Antibody Fv design against ribosomal protein uS17

Target, small ribosomal subunit protein uS17 from Candidatus Levybacteria: MDRREFWKMKKIFEGTVTSVKMQKTVVIEIVRKSPHPLYGKLLRRSKKVKADTGDLQLNVGDKVKILETRPISKEKHFRVIEVIK

Starting Fv (chains numbered sequentially; H: marks heavy, L: light, and unprefixed residues are the target's): VH: EVQLQESGPSLVKPSQTLSLTCSVTGDSVTSGYWSWIRKFPGNKLEYMGYIHNERNILYHPSLKSRISITRDTSKNQYYLQLNSVTTEDTATYYCASDSKGVWGAGTTVTVSS VL: DIVLTQSPATLSVTPGDSVSLSCRASQSVDELLHWYQQKSHESPRLLIKYADNLESGIPSRFSGSGSGTDFTLSINSVETEDFGMYFCQQNWRNPYTFGGGTKLEIK

All structures and effects on binding described here are computed rather than measured.

Candidate 1. L:D30Q, in CDR-L1, is predicted to be advantageous. L:Asp30 packs against Thr69 and hydrogen-bonds to the Arg70 backbone; glutamine keeps only the hydrogen bond. Nearby, L:Glu31 loses its salt bridge to Lys11, and L:Asp52 switches from Lys11 to Lys10. This target loop may prefer a neutral neighbor, though the contacts give no clear reason. The candidate becomes the reference.

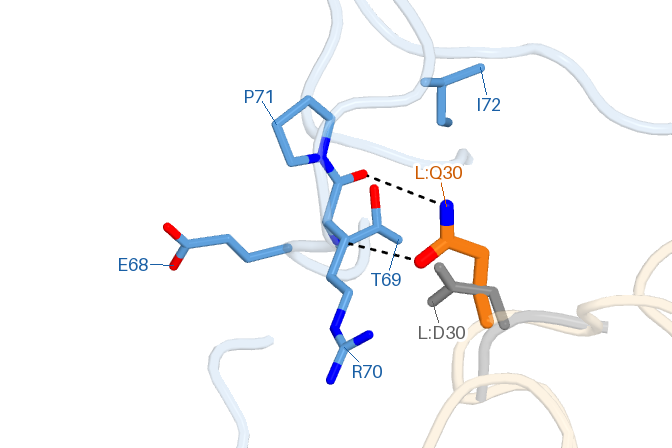
L:D30Q beside Thr69, Arg70 and Ile72, with the old side chain gray, the new one orange and target residues blue. These views use one predicted model apiece and draw its polar contacts as dashes; the text follows the consensus of the predictions, so the two can differ.

Candidate 2. With L:Y96D, in CDR-L3, predicted binding is much weaker. L:Tyr96 hydrogen-bonds to Asp55, whereas the mutant has no reliable modelled pose. Aspartate is shorter and would face Asp55 with a like charge, a plausible cause.

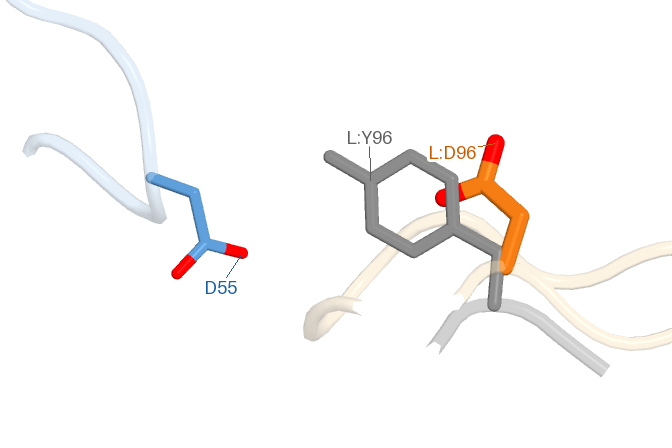
L:Y96D with Asp55.

Candidate 3. L:L32R, in CDR-L1, underperforms badly in silico. L:Leu32 rests against Leu67 and Arg79, and with arginine the Fv cannot be placed with confidence. A longer, positively charged side chain probably fits poorly between a hydrophobic residue and another arginine.

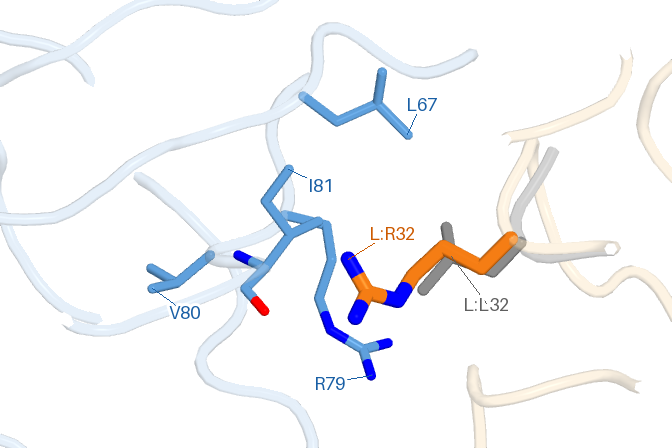
L:L32R laid onto the reference pose, with Leu67, Arg79, Val80 and Ile81.

Candidate 4. L:Y50V, in CDR-L2, gives a far poorer predicted binder. L:Tyr50 lies across Lys10, Ile12, Leu67 and Ile81 and makes a backbone hydrogen bond with Lys10. No dependable pose emerges with valine, which is hydrophobic but probably too small to cover this largely nonpolar patch.

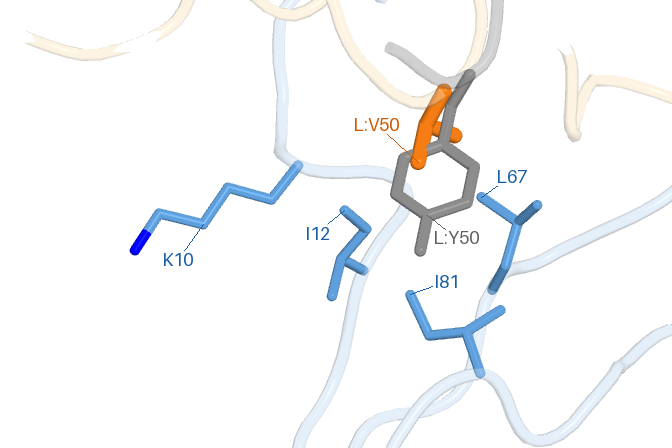
L:Y50V with Lys10, Ile12, Leu67 and Ile81.

Candidate 5. L:Y50P is predicted to be severely damaging. The binding mode again becomes uncertain. Like valine, proline lacks the broad aromatic face that spans Ile12, Leu67 and Ile81, and its restricted backbone may also distort the loop.

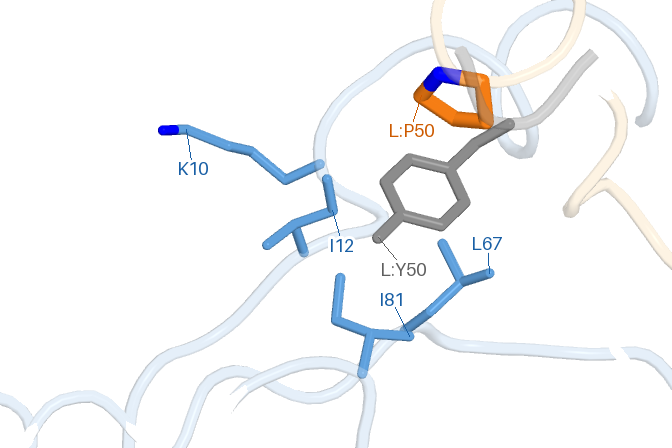
L:Y50P with Lys10, Ile12, Leu67 and Ile81.

Candidate 6. L:N53G, in CDR-L2, is predicted to be tolerated. L:Asn53 packs against Lys10, while glycine makes no lasting contact, and the salt bridge from L:Asp52 to Lys10 also disappears. These contacts with the lysine apparently contribute little. The reference is unchanged.

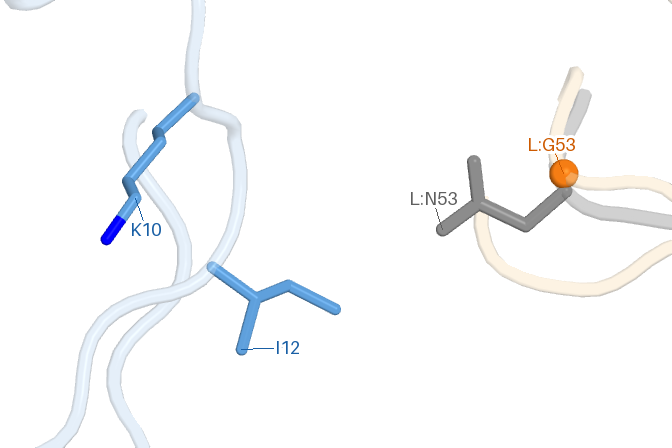
L:N53G with Lys10 and Ile12.

Candidate 7. H:R55S, in CDR-H2, leaves predicted binding about the same. H:Arg55 only grazes Gln57 and Asn59, and serine just brushes Gln57, so there seems little to lose here. The hydrogen bond from L:Gln30 to Arg70 also goes, at no evident cost. The mutation is not kept.

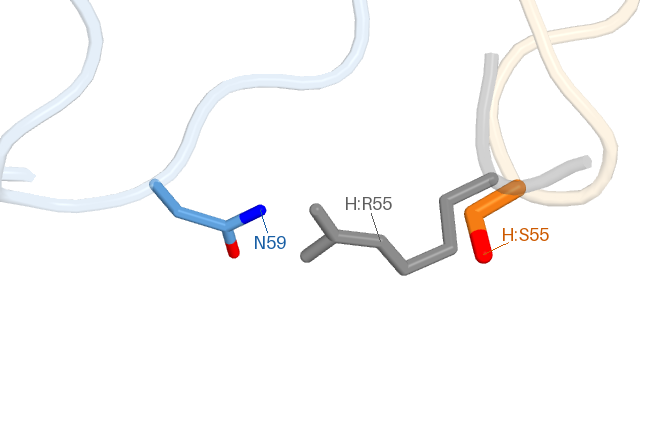
H:R55S with Asn59.

Candidate 8. L:Y50I underperforms the reference in silico. Isoleucine retains the packing on Leu67 but gives up tyrosine's contacts with Lys10, Ile12 and Ile81, although L:Leu32 now reaches Ile81. The loss is milder than with valine or proline, which suggests that the amount of patch covered matters.

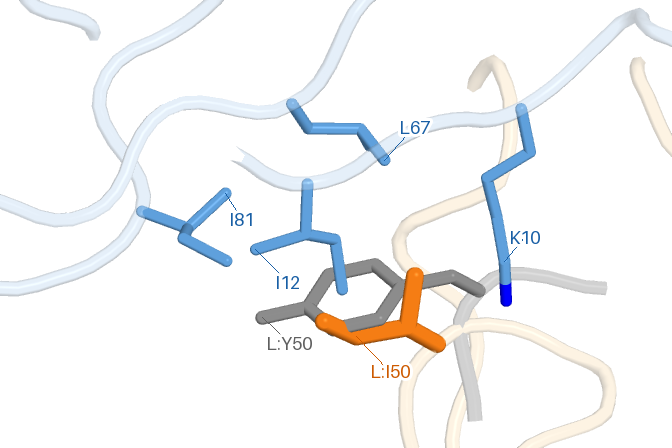
L:Y50I with Lys10, Ile12, Leu67 and Ile81.

Candidate 9. Predicted binding is much weaker with L:L32Y. Leucine's fit against Leu67 and Arg79 gives way to a complex that cannot be modelled confidently. Tyrosine is uncharged yet fares as badly as arginine, so excess bulk is the likely shared problem.

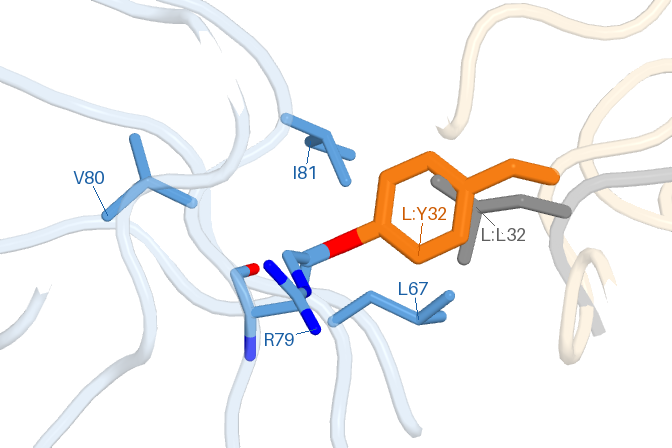
L:L32Y with Leu67, Arg79, Val80 and Ile81.

Candidate 10. L:N53E yields a poorer predicted binder. Asparagine's packing on Lys10 is replaced by a glancing contact with Ile12, and glutamate forms no salt bridge to the lysine. Glycine shed the same packing harmlessly, so the cost may come from an unpaired charge near a hydrophobic patch.

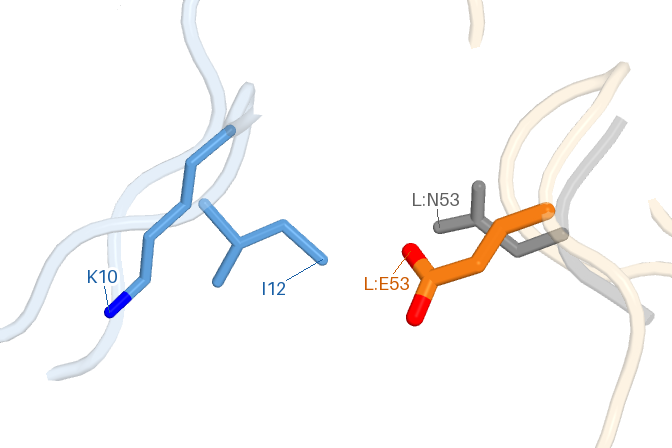
L:N53E with Lys10 and Ile12.

Candidate 11. H:Y33H, in CDR-H1, performs on a par with the reference in silico. H:Tyr33 packs on Leu56 and Glu82 and hydrogen-bonds to the Val83 backbone; histidine keeps all but the Leu56 contact. H:Ser99 gains a hydrogen bond to Glu82, L:Gln30 and L:Tyr96 lose theirs to Arg70 and Asp55, and L:Asp52 returns to Lys11. Gains and losses seem to balance, and the reference stays.

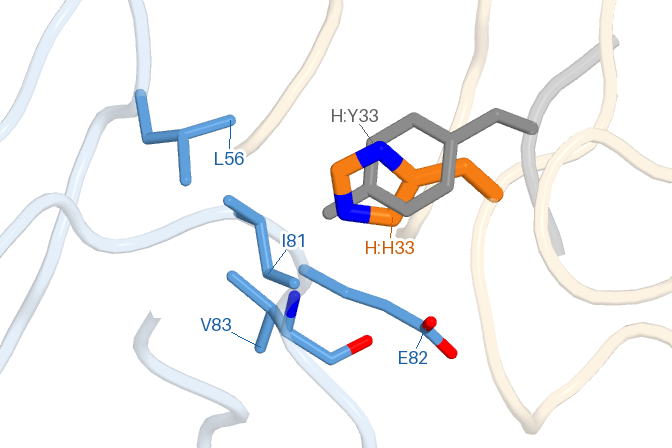
H:Y33H with Leu56, Ile81, Glu82 and Val83.

Candidate 12. L:N91S, in CDR-L3, is predicted to be tolerated. Both residues make a backbone hydrogen bond with Arg79, which probably explains why the side chain matters little. L:Gln30 picks up packing on Thr69, L:Asp52 trades Lys10 for Lys11, and L:Tyr96 again loses its bond to Asp55. Losing that bond alone thus seems insufficient to explain candidate 2. Serine is not carried forward.

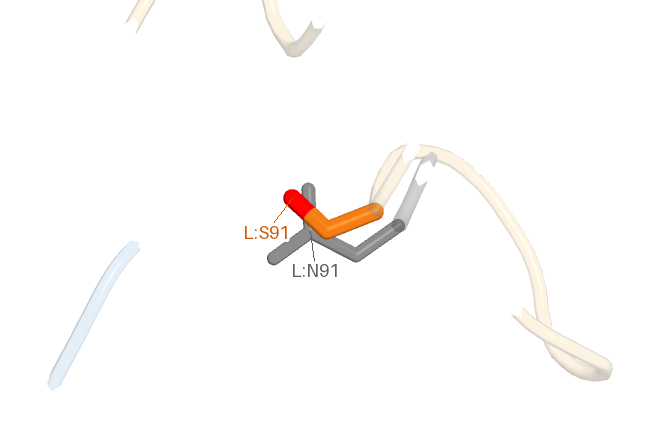
L:N91S, with no target residue close enough to be drawn.

Candidate 13. With L:L32A, predicted binding is essentially unchanged. Alanine gives up leucine's packing on Leu67 and Arg79, and the pose shifts. L:Gln30 and L:Trp92 settle against Thr69, while the contacts of L:Asn91 with Arg79, L:Trp92 with Ile72 and L:Asp52 with Lys10 are lost. The interface appears to adjust to a gap here more easily than to extra bulk. The reference keeps leucine.

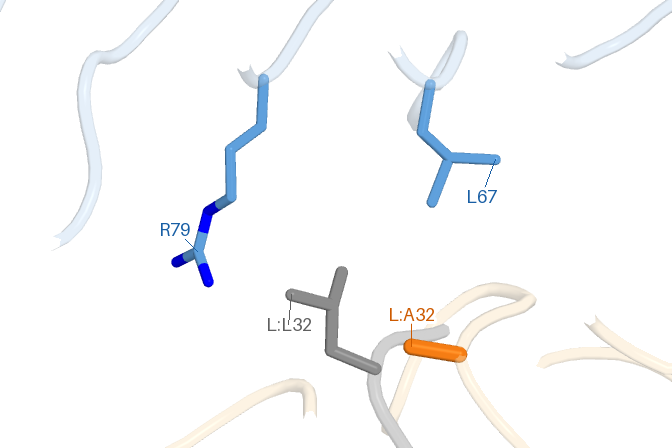
L:L32A with Leu67 and Arg79.

Candidate 14. H:Y33F outperforms the reference in silico. Without the hydroxyl, the ring stays on Leu56 but loses the Val83 hydrogen bond and the Glu82 packing. H:Asn56 now packs on Leu56 and Gln57, and L:Glu31 on Thr69, while L:Asp52 lets go of Lys10 and L:Asn94 loses its backbone bond with Asp55. A nonpolar ring may let the heavy chain settle better around Leu56. This is the new reference.

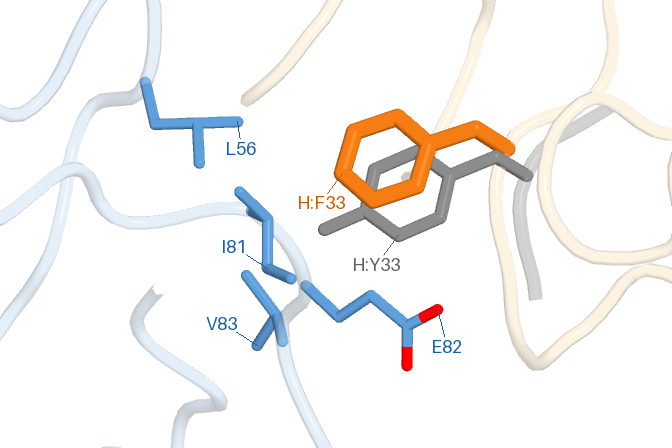
H:Y33F with Leu56, Ile81, Glu82 and Val83.

Candidate 15. L:W92L, in CDR-L3, is predicted to be highly damaging. L:Trp92 packs against Ile72 and Arg79 and makes a backbone hydrogen bond with Arg79. Leucine preserves only that bond. The large indole, well suited to lying along an arginine side chain, therefore seems to supply most of this position's value.

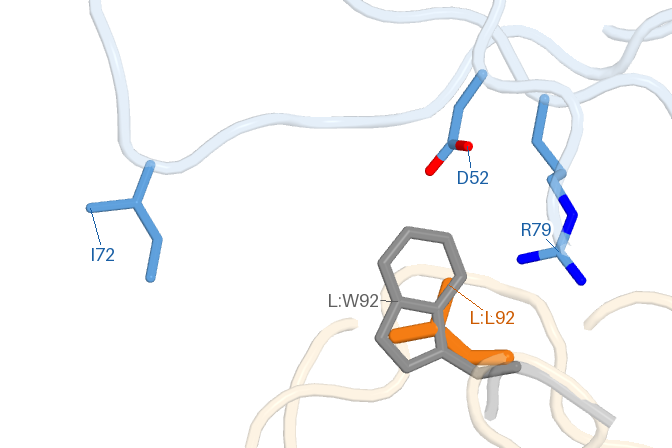
L:W92L with Asp52, Ile72 and Arg79.

Candidate 16. L:Q30S makes a better predicted binder. In the current reference L:Gln30 packs on Thr69, which serine scarcely reaches. The gains appear on the heavy chain, where H:Phe33 packs on Glu82 and H:His52 hydrogen-bonds to the Val83 backbone. A small neutral residue may allow the whole Fv to seat more favorably. The mutation joins the reference.

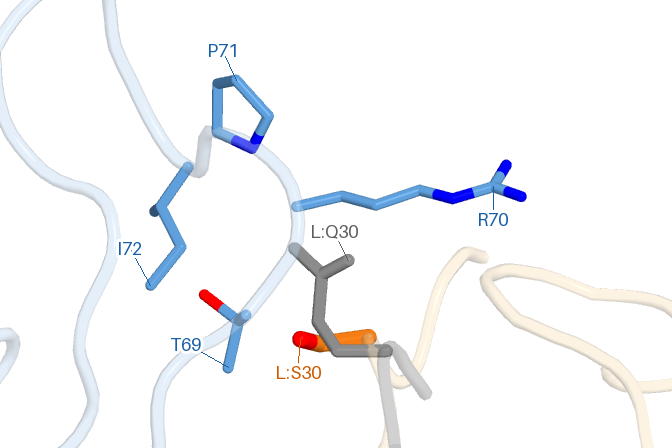
L:Q30S with Thr69, Arg70, Pro71 and Ile72.

Candidate 17. H:L58S, in CDR-H2, weakens predicted binding. H:Leu58 packs against Asp55, and serine hydrogen-bonds to it instead. Water competes for such bonds, and this one apparently does not repay the lost packing. Leucine is retained.

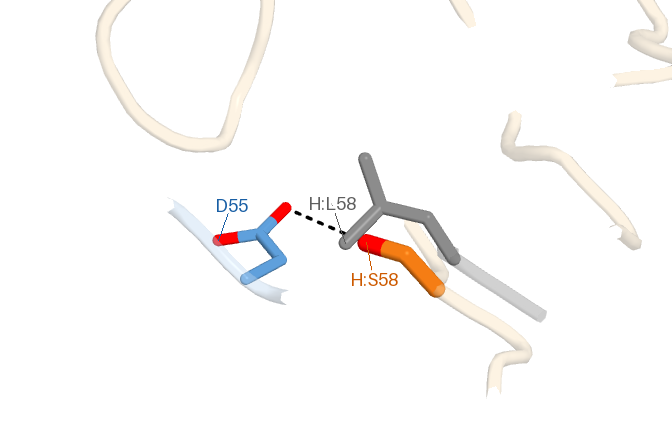
H:L58S with Asp55.

The best design overall is candidate 16, which carries H:Y33F and L:D30S, the latter reached by way of glutamine. It is a far better predicted binder than the starting Fv, and its interface is modelled with confidence.

Final sequence: VH: EVQLQESGPSLVKPSQTLSLTCSVTGDSVTSGFWSWIRKFPGNKLEYMGYIHNERNILYHPSLKSRISITRDTSKNQYYLQLNSVTTEDTATYYCASDSKGVWGAGTTVTVSS VL: DIVLTQSPATLSVTPGDSVSLSCRASQSVSELLHWYQQKSHESPRLLIKYADNLESGIPSRFSGSGSGTDFTLSINSVETEDFGMYFCQQNWRNPYTFGGGTKLEIK

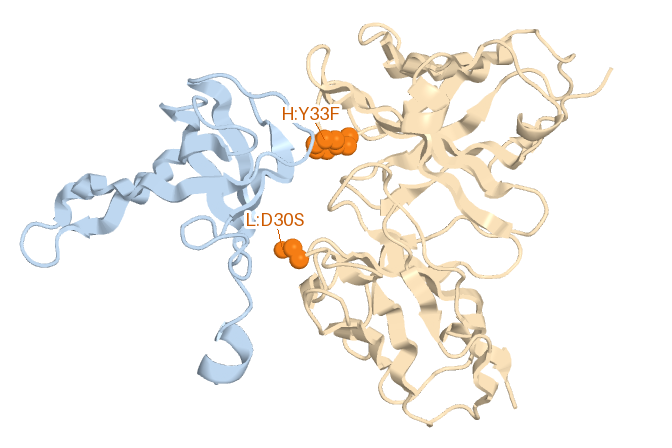
The final complex, with the target pale blue, the binder pale orange and side chains that differ from the start as orange spheres.

Against this target, the predictions favor aromatic side chains at the main anchors: L:Tyr50 over Ile12, Leu67 and Ile81, L:Trp92 against Ile72 and Arg79, and H:Phe33 on Leu56, Ile81 and Glu82. Around Asp55 they favor tyrosine at L:96 and leucine at H:58. Position L:32 suits leucine or something smaller, and L:30 does best with a small, neutral serine. Backbone hydrogen bonds from CDR-L3 to Arg79, and from CDR-H2 to Gln57 and Val83, support the modelled interface. Serine is tolerated at L:91 and H:55, although H:Arg55 pairs with Asp62 in the final model.

The predictions disfavor aliphatic replacements at L:50 and L:92, added bulk at L:32, acidic residues at L:53 or L:96, and trading the packing at H:58 for a hydrogen bond.